Nanobody variants against a Paenibacillus KTSC domain-containing protein

The target was a KTSC domain-containing protein from Paenibacillus, possibly just one domain of it. Its site combined a largely hydrophobic helical face with neighbouring strands and loops.

Target sequence: MKSNKKHTLTEDIHFFTAGLSGSLIIVWQEDPAGVYCEVGRGYVEAYTNKYVRVRNLQSGTKSLYSRDMTMFQTD

Starting nanobody (VHH): EVQLVESGGGLVQPGRSLTLSCAASGFTTSNAFMGWYRQAPGKQRELVAAISGSSITYADSVKGRFTISRDNAKNSIYLQMNSLRPEDTALYYCAAQERGYVPVYWGQGTQVTVSS

Here is the predicted structure of the unmutated complex.
């Protein structure tokens, strides 16, 4: 099985291209113990310098994540 | 009104070069997110290259062969395509977004065909 290349989205241009490409994004945040846990999965709908709005893969529910506290990866 | 007009496509032999242009009107490109996408028949539209400020990203399949650039004086972006291959054959689209929370604008596309 080939290794999937995962890209962490850290710059505005990454959110721009992920949104246009329709890339599935895995959203991670640290729990109180410092362990990254998946908190969401979906598509980039909008972004600013502080926040990313992600539309949930299945439900279509929209969540707003702080870029400071959140890691976004392409799947 | 916002318009993006692509030009520079054509029929070329493998190994040759082309330069695509995307002229923007109705907004200033210097601070916008802009990029090139392409779509071949029967395939999904895919990233080719994108530019925002000093940041640039390329699809792996075009790295080292294609170069995106911006000319603020002409309110335009360009795609220099070198060492063209038959698999680069596609309709090439310009895309722009002034801010990450506003709609993306697309051009109508310019055809690039690479064939012997």
């Amino acid at each position: 099985m080939k290794s999937n290349k995962k890209h962490t989205l850290t710059e505005d241009i990454h959110f721009f291209t992920a949104g246009l490409s329709g890339s599935l994004i895995i959203v991670w945040q640290e729990d109180p113990a410092g362990v990254y846990c998946e908190v969401g999965r979906g598509y980039v709908e909008a972004y600013t310098n502080k926040y990313v709005r992600v539309r949930n893969l299945q439900s279509g529910t929209k969540s707003l994540y702080s870029r400071d506290m959140t890691m976004f990866q392409t799947d | 009104e916002v318009q993006l007009v692509e030009s520079g496509g054509g029929l070329v032999q493998p190994g040759r070069s082309l330069t695509l242009s995307c002229a923007a009107s109705g907004f200033t490109t210097s601070n916008a997110f802009m990029g090139w996408y392409r779509q071949a028949p029967g395939k999904q539209r895919e990233l080719v290259a994108a530019i925002s400020g000093s940041s640039i990203t390329y699809a792996d399949s075009v790295k080292g062969r294609f170069t995106i650039s911006r000319d603020n004086a002409k309110n335009s972006i360009y795609l220099q395509m070198n060492s063209l291959r038959p698999e680069d054959t596609a309709l090439y689209y310009c895309a722009a977004q002034e801010r990450g929370y506003v709609p993306v604008y697309w051009g109508q596309g310019t055809q690039v065909t690479v064939s012997s």

Numbering runs sequentially along each chain, without an antibody scheme. At the start, the binder's CDR1 and CDR2 covered target Ile13 and Phe16, its framework met target Thr17 and Leu20, and CDR3 reached target Tyr47. All structures and outcomes here were computed rather than measured, and real binding may differ. Each candidate was built on and compared with the template, the best design at that point. Substitutions always refer to the binder.

1. F33P/Y101E replaced Phe33, which lay against target Asp12, Ile13, Phe16 and Tyr47, and Tyr101, which rested on target Thr48. Predicted affinity increased, and this candidate became the template. Pro33 kept those partners except Ile13, Glu101 formed a salt bridge with target Arg53, and binder Gln97 gained a hydrogen bond to the target's Glu45 backbone. The charge pair plausibly helped, though neither substitution was tested alone.

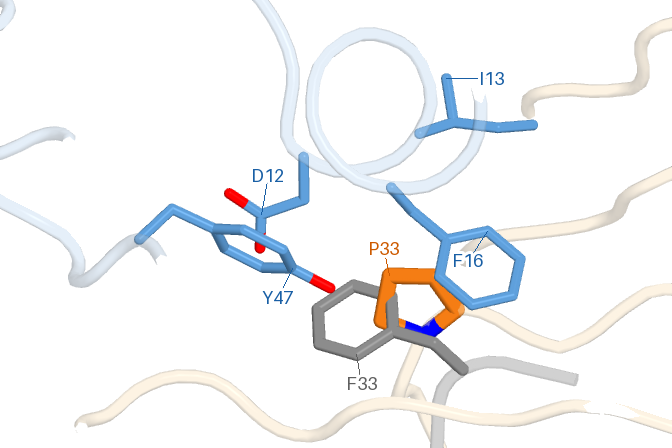
F33P beside target Asp12, Ile13, Phe16 and Tyr47, with the old side chain gray, the new one orange and target residues blue. The close-ups each come from a single predicted structure, whose polar contacts are dashed; the text counts only contacts that most of the models share.

2. S55R/R99Y altered Ser55, which hydrogen-bonded to target Glu11 and touched Ile13, and Arg99, which paired with target Asp12 and lay along Tyr47, Thr48 and Asn49, near Arg67. Computed binding went down sharply. The nanobody could not be placed reliably, perhaps because both acidic target residues had lost their original partners.

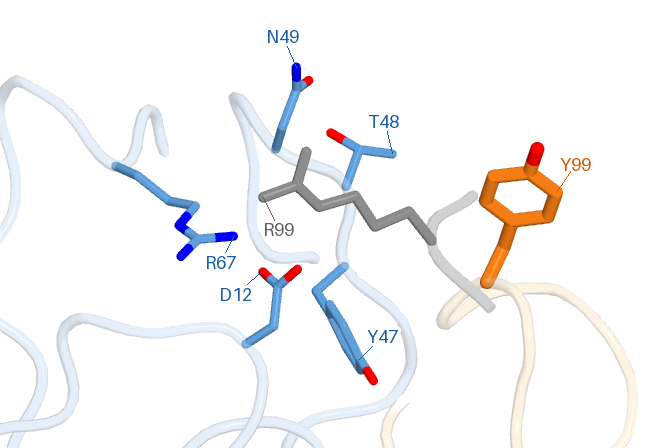
R99Y with target Asp12, Tyr47, Thr48, Asn49 and Arg67.

3. E98V changed a CDR3 glutamate that only grazed target Tyr47. The modelled interaction got weaker. Val98 found no lasting contact, and neighbouring Gln97 lost its bond to the target's Glu45 backbone as the bonds around target Tyr47 rearranged. The glutamate may have mattered through loop shape.

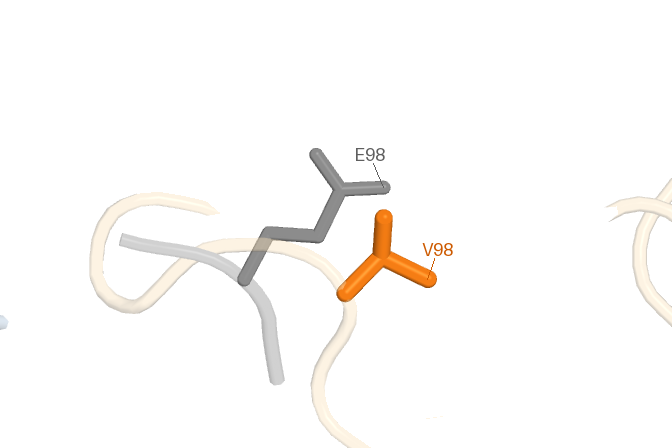
E98V, with no target residue near enough to draw.

4. G35I/A96W enlarged two small residues, each in faint contact with target Phe16. Predicted affinity decreased greatly, and no dependable bound arrangement emerged. The added bulk probably crowded the surface that received Phe16 or disturbed the nanobody's own packing.

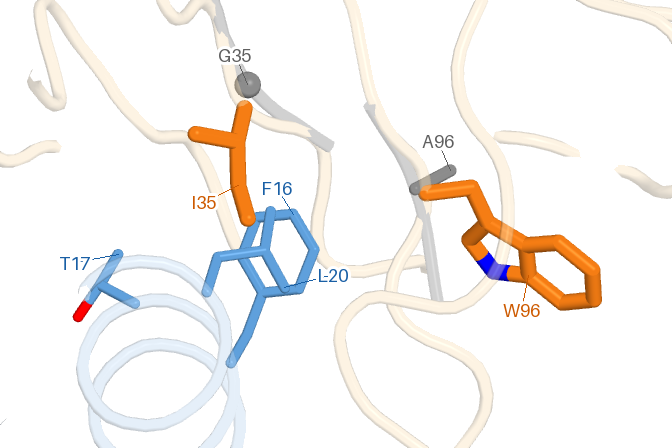
G35I/A96W laid onto the template's pose, with target Phe16, Thr17 and Leu20.

5. E98R/E101S removed two acids: Glu98, at the fringe of target Tyr47, and Glu101, the partner of target Arg53. Computed binding went down. Arg98 made no consistent contact, while Ser101 merely brushed target Glu45 and Ala46. Losing the salt bridge was a likely cost, although the charge reversal at position 98 could have contributed.

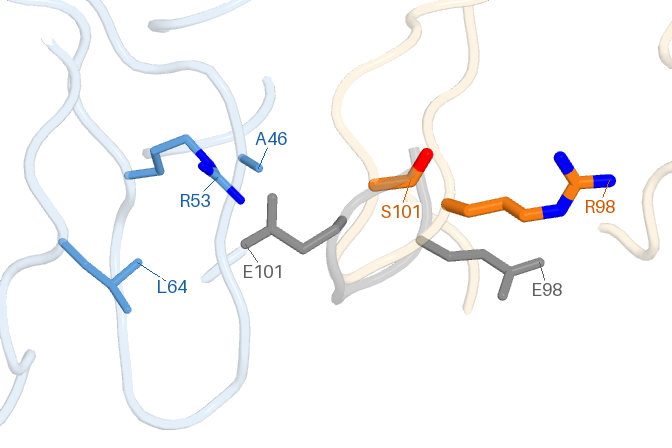
E98R/E101S with target Ala46, Arg53 and Leu64.

6. A95R put a long, charged side chain where alanine had lightly touched target Phe16 and Leu20. The modelled interaction got much weaker. The complex had no well-defined geometry, suggesting that arginine found neither room nor a compensating charge on this hydrophobic patch.

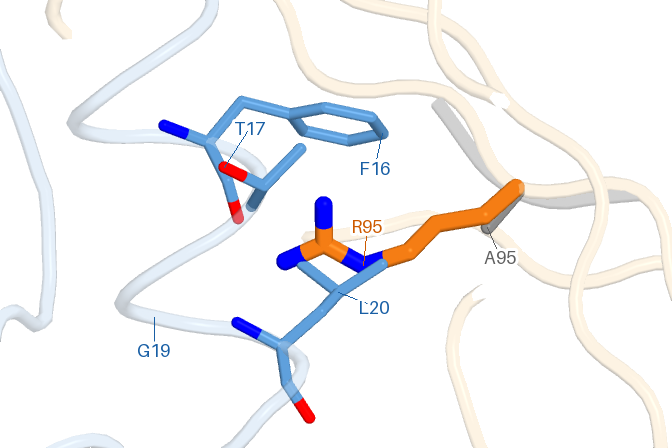
A95R laid onto the template's pose, with target Phe16, Thr17, Gly19 and Leu20.

7. P33A exchanged the CDR1 proline that contacted target Asp12, Phe16 and Tyr47. Computed binding went up, making this the new template. Ala33 touched only Phe16, and binder Thr57 returned to target Ile13. Since position 33 itself lost contacts, the benefit may have come from an easier fit or a less constrained backbone.

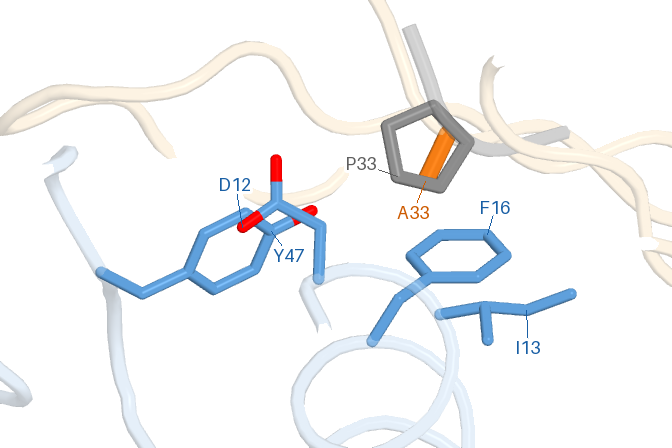
P33A with target Asp12, Ile13, Phe16 and Tyr47.

8. S52H/Q97Y replaced Ser52, on target Ile13, and Gln97, which lay against target Phe16 and Tyr47 and hydrogen-bonded to Tyr47 and the Glu45 backbone. Predicted affinity decreased. His52 additionally reached target Asp12, while Tyr97 kept the aromatic packing and bonded to the target's Tyr47 backbone. The missing link to Glu45 may have outweighed the added contact.

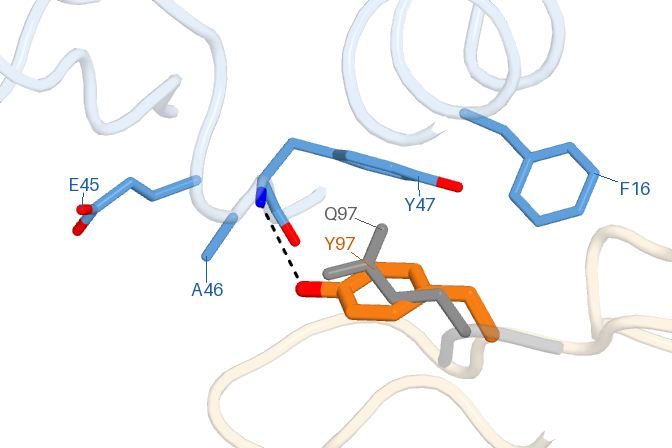
Q97Y with target Phe16, Glu45, Ala46 and Tyr47.

9. I51Y/Q97R changed Ile51, marginally in touch with target Ile13, and Gln97, which bridged target Phe16, Glu45 and Tyr47. A large decrease in predicted affinity followed. There was no trustworthy pose to inspect, but burying a charge beside aromatic rings or distorting the base of CDR2 could have been responsible.

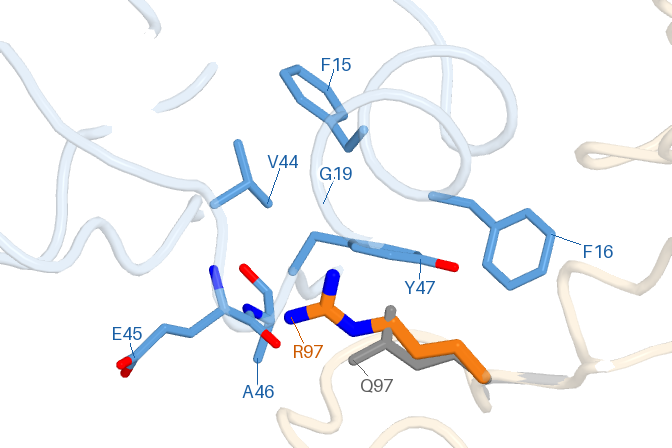
Q97R laid onto the template's pose, with target residues including Phe16, Glu45 and Tyr47.

10. A33P/V102P placed prolines at Ala33, against target Phe16, and Val102, which skimmed target Glu45 and Ala46. Computed binding went down steeply. Pro33 touched target Asp12 and Phe16, Pro102 just reached target Arg53, and binder Arg99 left target Thr48. This reversed the substitution of candidate 7, and the second proline may also have strained CDR3.

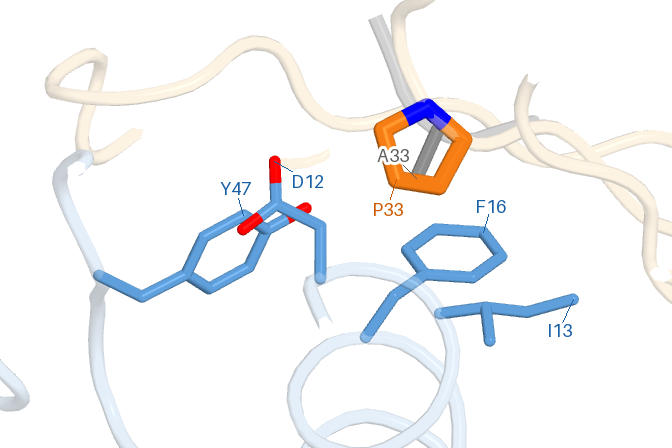
A33P with target Asp12, Ile13, Phe16 and Tyr47.

11. M34V/A96Y altered two residues on the outskirts of target Phe16. The modelled interaction got weaker. Both replacements remained peripheral to Phe16, so the contacts did not explain the result.

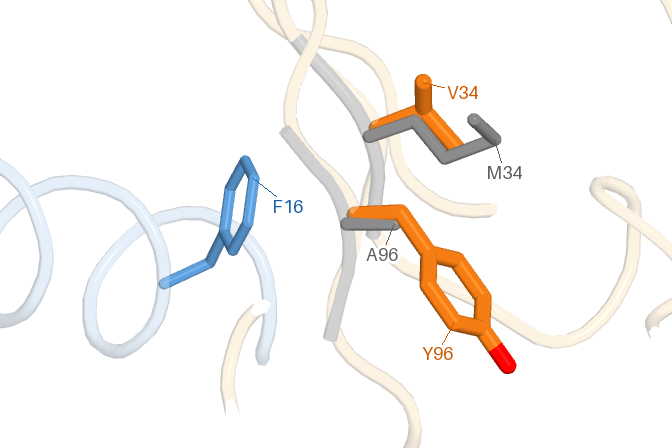
M34V/A96Y with target Phe16.

12. Q97N shortened by one methylene the glutamine that sat against target Phe16 and Tyr47 and bonded to the Glu45 backbone. Predicted affinity decreased markedly. Asn97 still met both rings and hydrogen-bonded to Tyr47, but the Glu45 bond was gone and binder Arg99 came off Tyr47. With the amide retained, reach seemed to be the important property.

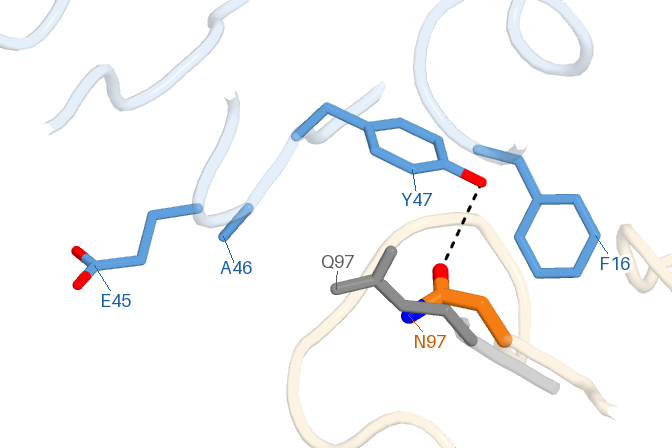
Q97N with target Phe16, Glu45, Ala46 and Tyr47.

13. Q97M/G100I replaced the same glutamine along with Gly100, whose backbone hydrogen-bonded to that of target Tyr47. The modelled interaction became far weaker, and the nanobody's placement was uncertain. Methionine lacks glutamine's amide, and branched isoleucine may have resisted a turn that glycine allowed.

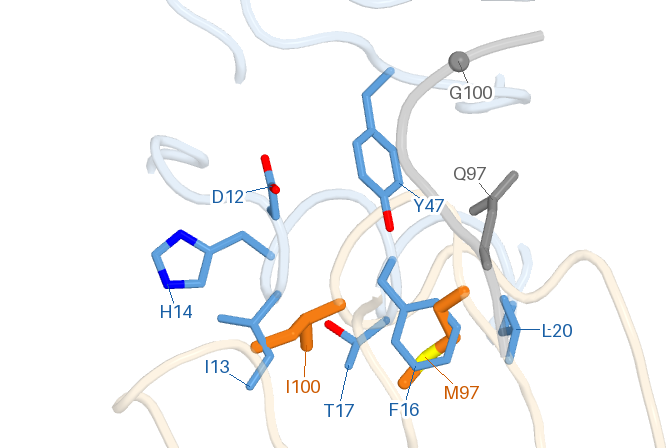
Q97M/G100I laid onto the template's pose, with target residues including Ile13, Phe16, Leu20 and Tyr47.

14. T57I/V102Y changed Thr57, resting on target Ile13, and Val102, at the edge of target Glu45 and Ala46. Predicted affinity increased, and both substitutions entered the template. Ile57 stayed on Ile13, Tyr102 remained peripheral, and binder Arg99 lost its packing against target Asp12 while keeping the salt bridge. A better hydrophobic match to Ile13 was plausible, but the two effects were not separated.

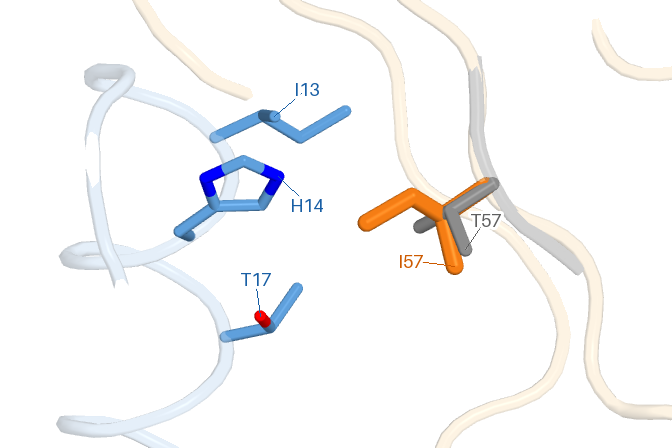
T57I with target Ile13, His14 and Thr17.

15. Q97Y/R99Y exchanged Gln97, bonded to the target's Glu45 backbone, and Arg99, salt-bridged to target Asp12. Computed binding went down. Tyr97 lay against target Phe16, Ala46 and Tyr47, and Tyr99 hydrogen-bonded to Asp12. These contacts apparently did not repay the loss of the Glu45 bond, the salt bridge and the backbone bond from binder Gly100 to target Tyr47.

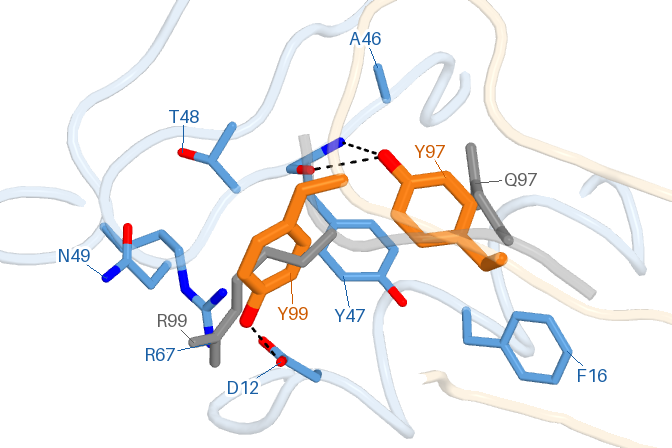
Q97Y/R99Y with target residues including Asp12, Phe16, Ala46 and Tyr47.

16. S52G/Y102R replaced Ser52, against target Ile13, and Tyr102, loosely beside target Glu45 and Ala46. The result was a weaker modelled interaction. Gly52 scarcely reached Ile13, and Arg102 formed no salt bridge with Glu45. Reduced cover of Ile13 may have been the cost, even though binder Arg99 settled back against target Asp12.

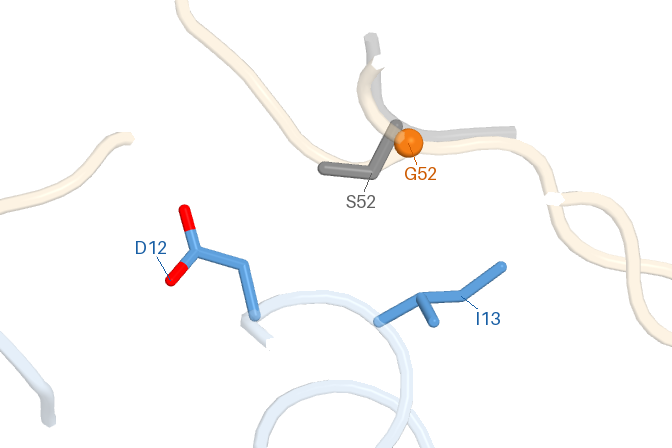
S52G with target Asp12 and Ile13.

17. A33P, now on its own, changed the alanine that contacted target Phe16. Predicted affinity decreased. Pro33 still met Phe16, but binder Gln97 lost its bond to target Glu45 and binder Arg99 its salt bridge, despite new hydrogen bonds elsewhere. In agreement with candidate 7, alanine was favored, perhaps because proline shifted how the adjacent CDR3 sat.

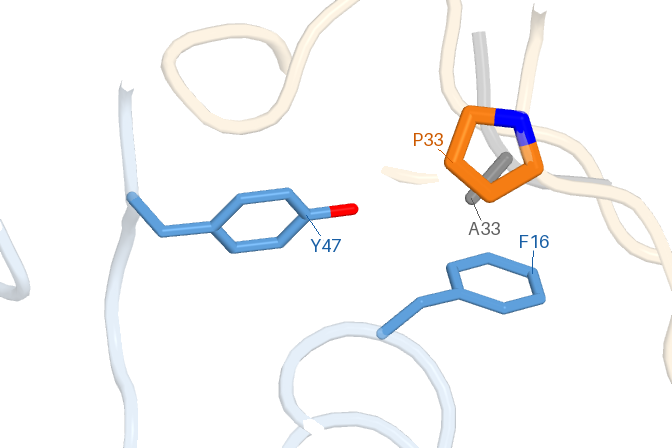
A33P with target Phe16 and Tyr47.

18. E101Y/Y102P altered Glu101, which paired with target Arg53 and hydrogen-bonded to target Tyr51, and Tyr102, which grazed target Glu45 and Ala46. Computed binding went down. Tyr101 spread over target Ala46, Thr48, Arg53 and Leu64, while Pro102 had no stable partner. Broad packing seemed a poor trade for the polar bonds, although the proline could also have hurt.

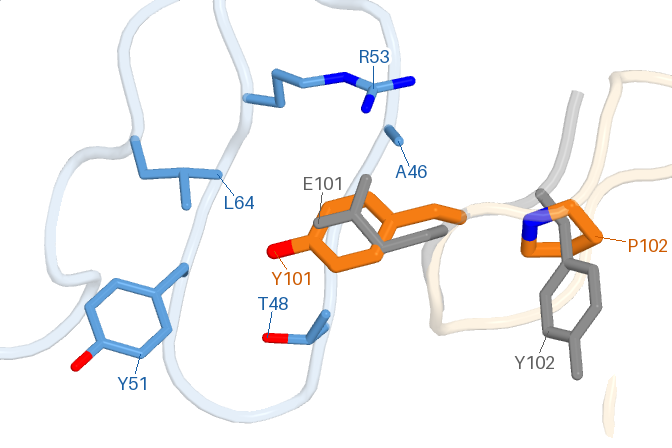
E101Y/Y102P with target Ala46, Thr48, Tyr51, Arg53 and Leu64.

19. M34Y/A95D changed Met34, in slight contact with target Phe16, and Ala95, just within reach of target Phe16 and Leu20. The modelled interaction got much weaker. Tyr34 stayed marginal, Asp95 pressed on Leu20, and binder Gln97 lost its bond to target Glu45 and its packing on Tyr47. As with A95R, a charge on the hydrophobic face was a likely penalty, though M34Y may have added to it.

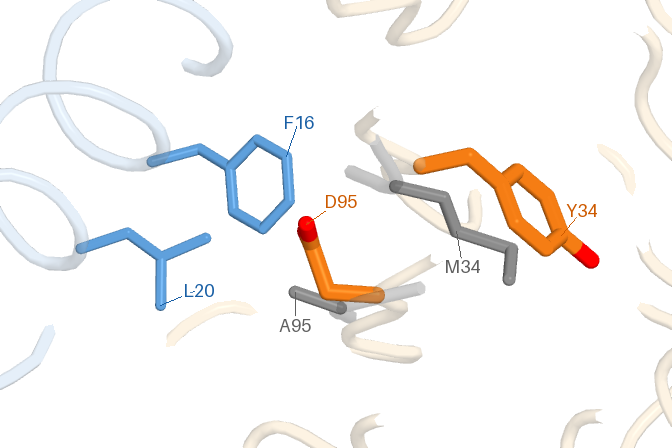
M34Y/A95D with target Phe16 and Leu20.

The best design was candidate 14, which carried F33A/T57I/Y101E/V102Y relative to the start. Its predicted affinity was far higher than that of the starting nanobody, and its interface was modelled with confidence.

Final sequence: EVQLVESGGGLVQPGRSLTLSCAASGFTTSNAAMGWYRQAPGKQRELVAAISGSSIIYADSVKGRFTISRDNAKNSIYLQMNSLRPEDTALYYCAAQERGEYPVYWGQGTQVTVSS

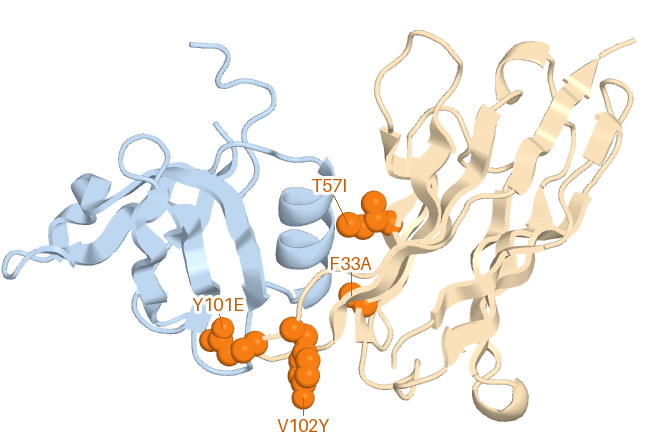
The whole final complex, with the target pale blue, the binder pale orange and side chains that differ from the start as orange spheres.

On the target's helix, the predictions favored a compact, mostly hydrophobic surface. Small binder residues Ala33 and Ala50 received target Phe16, while binder Ala50, Ser52, Ser55 and Ile57 surrounded target Ile13, with Ser55 also bonding to target Glu11. Binder Leu47 covered target Thr17, and binder Tyr37, Val104 and Trp106 covered target Leu20, though these positions were never varied.

Along the strands and loops, the predictions favored precise polar contacts from CDR3: glutamine at 97 to reach the target's Glu45 backbone, arginine at 99 for target Asp12, glycine at 100 against the target's Tyr47 backbone, and glutamate at 101 for target Tyr51 and Arg53. They disfavored charge at binder position 95, proline in place of Ala33, and every tested replacement of Gln97 or Glu98. Candidates with bulk at 35 or 96, or proline at 102, also had lower predicted affinity, although those substitutions were only seen in pairs.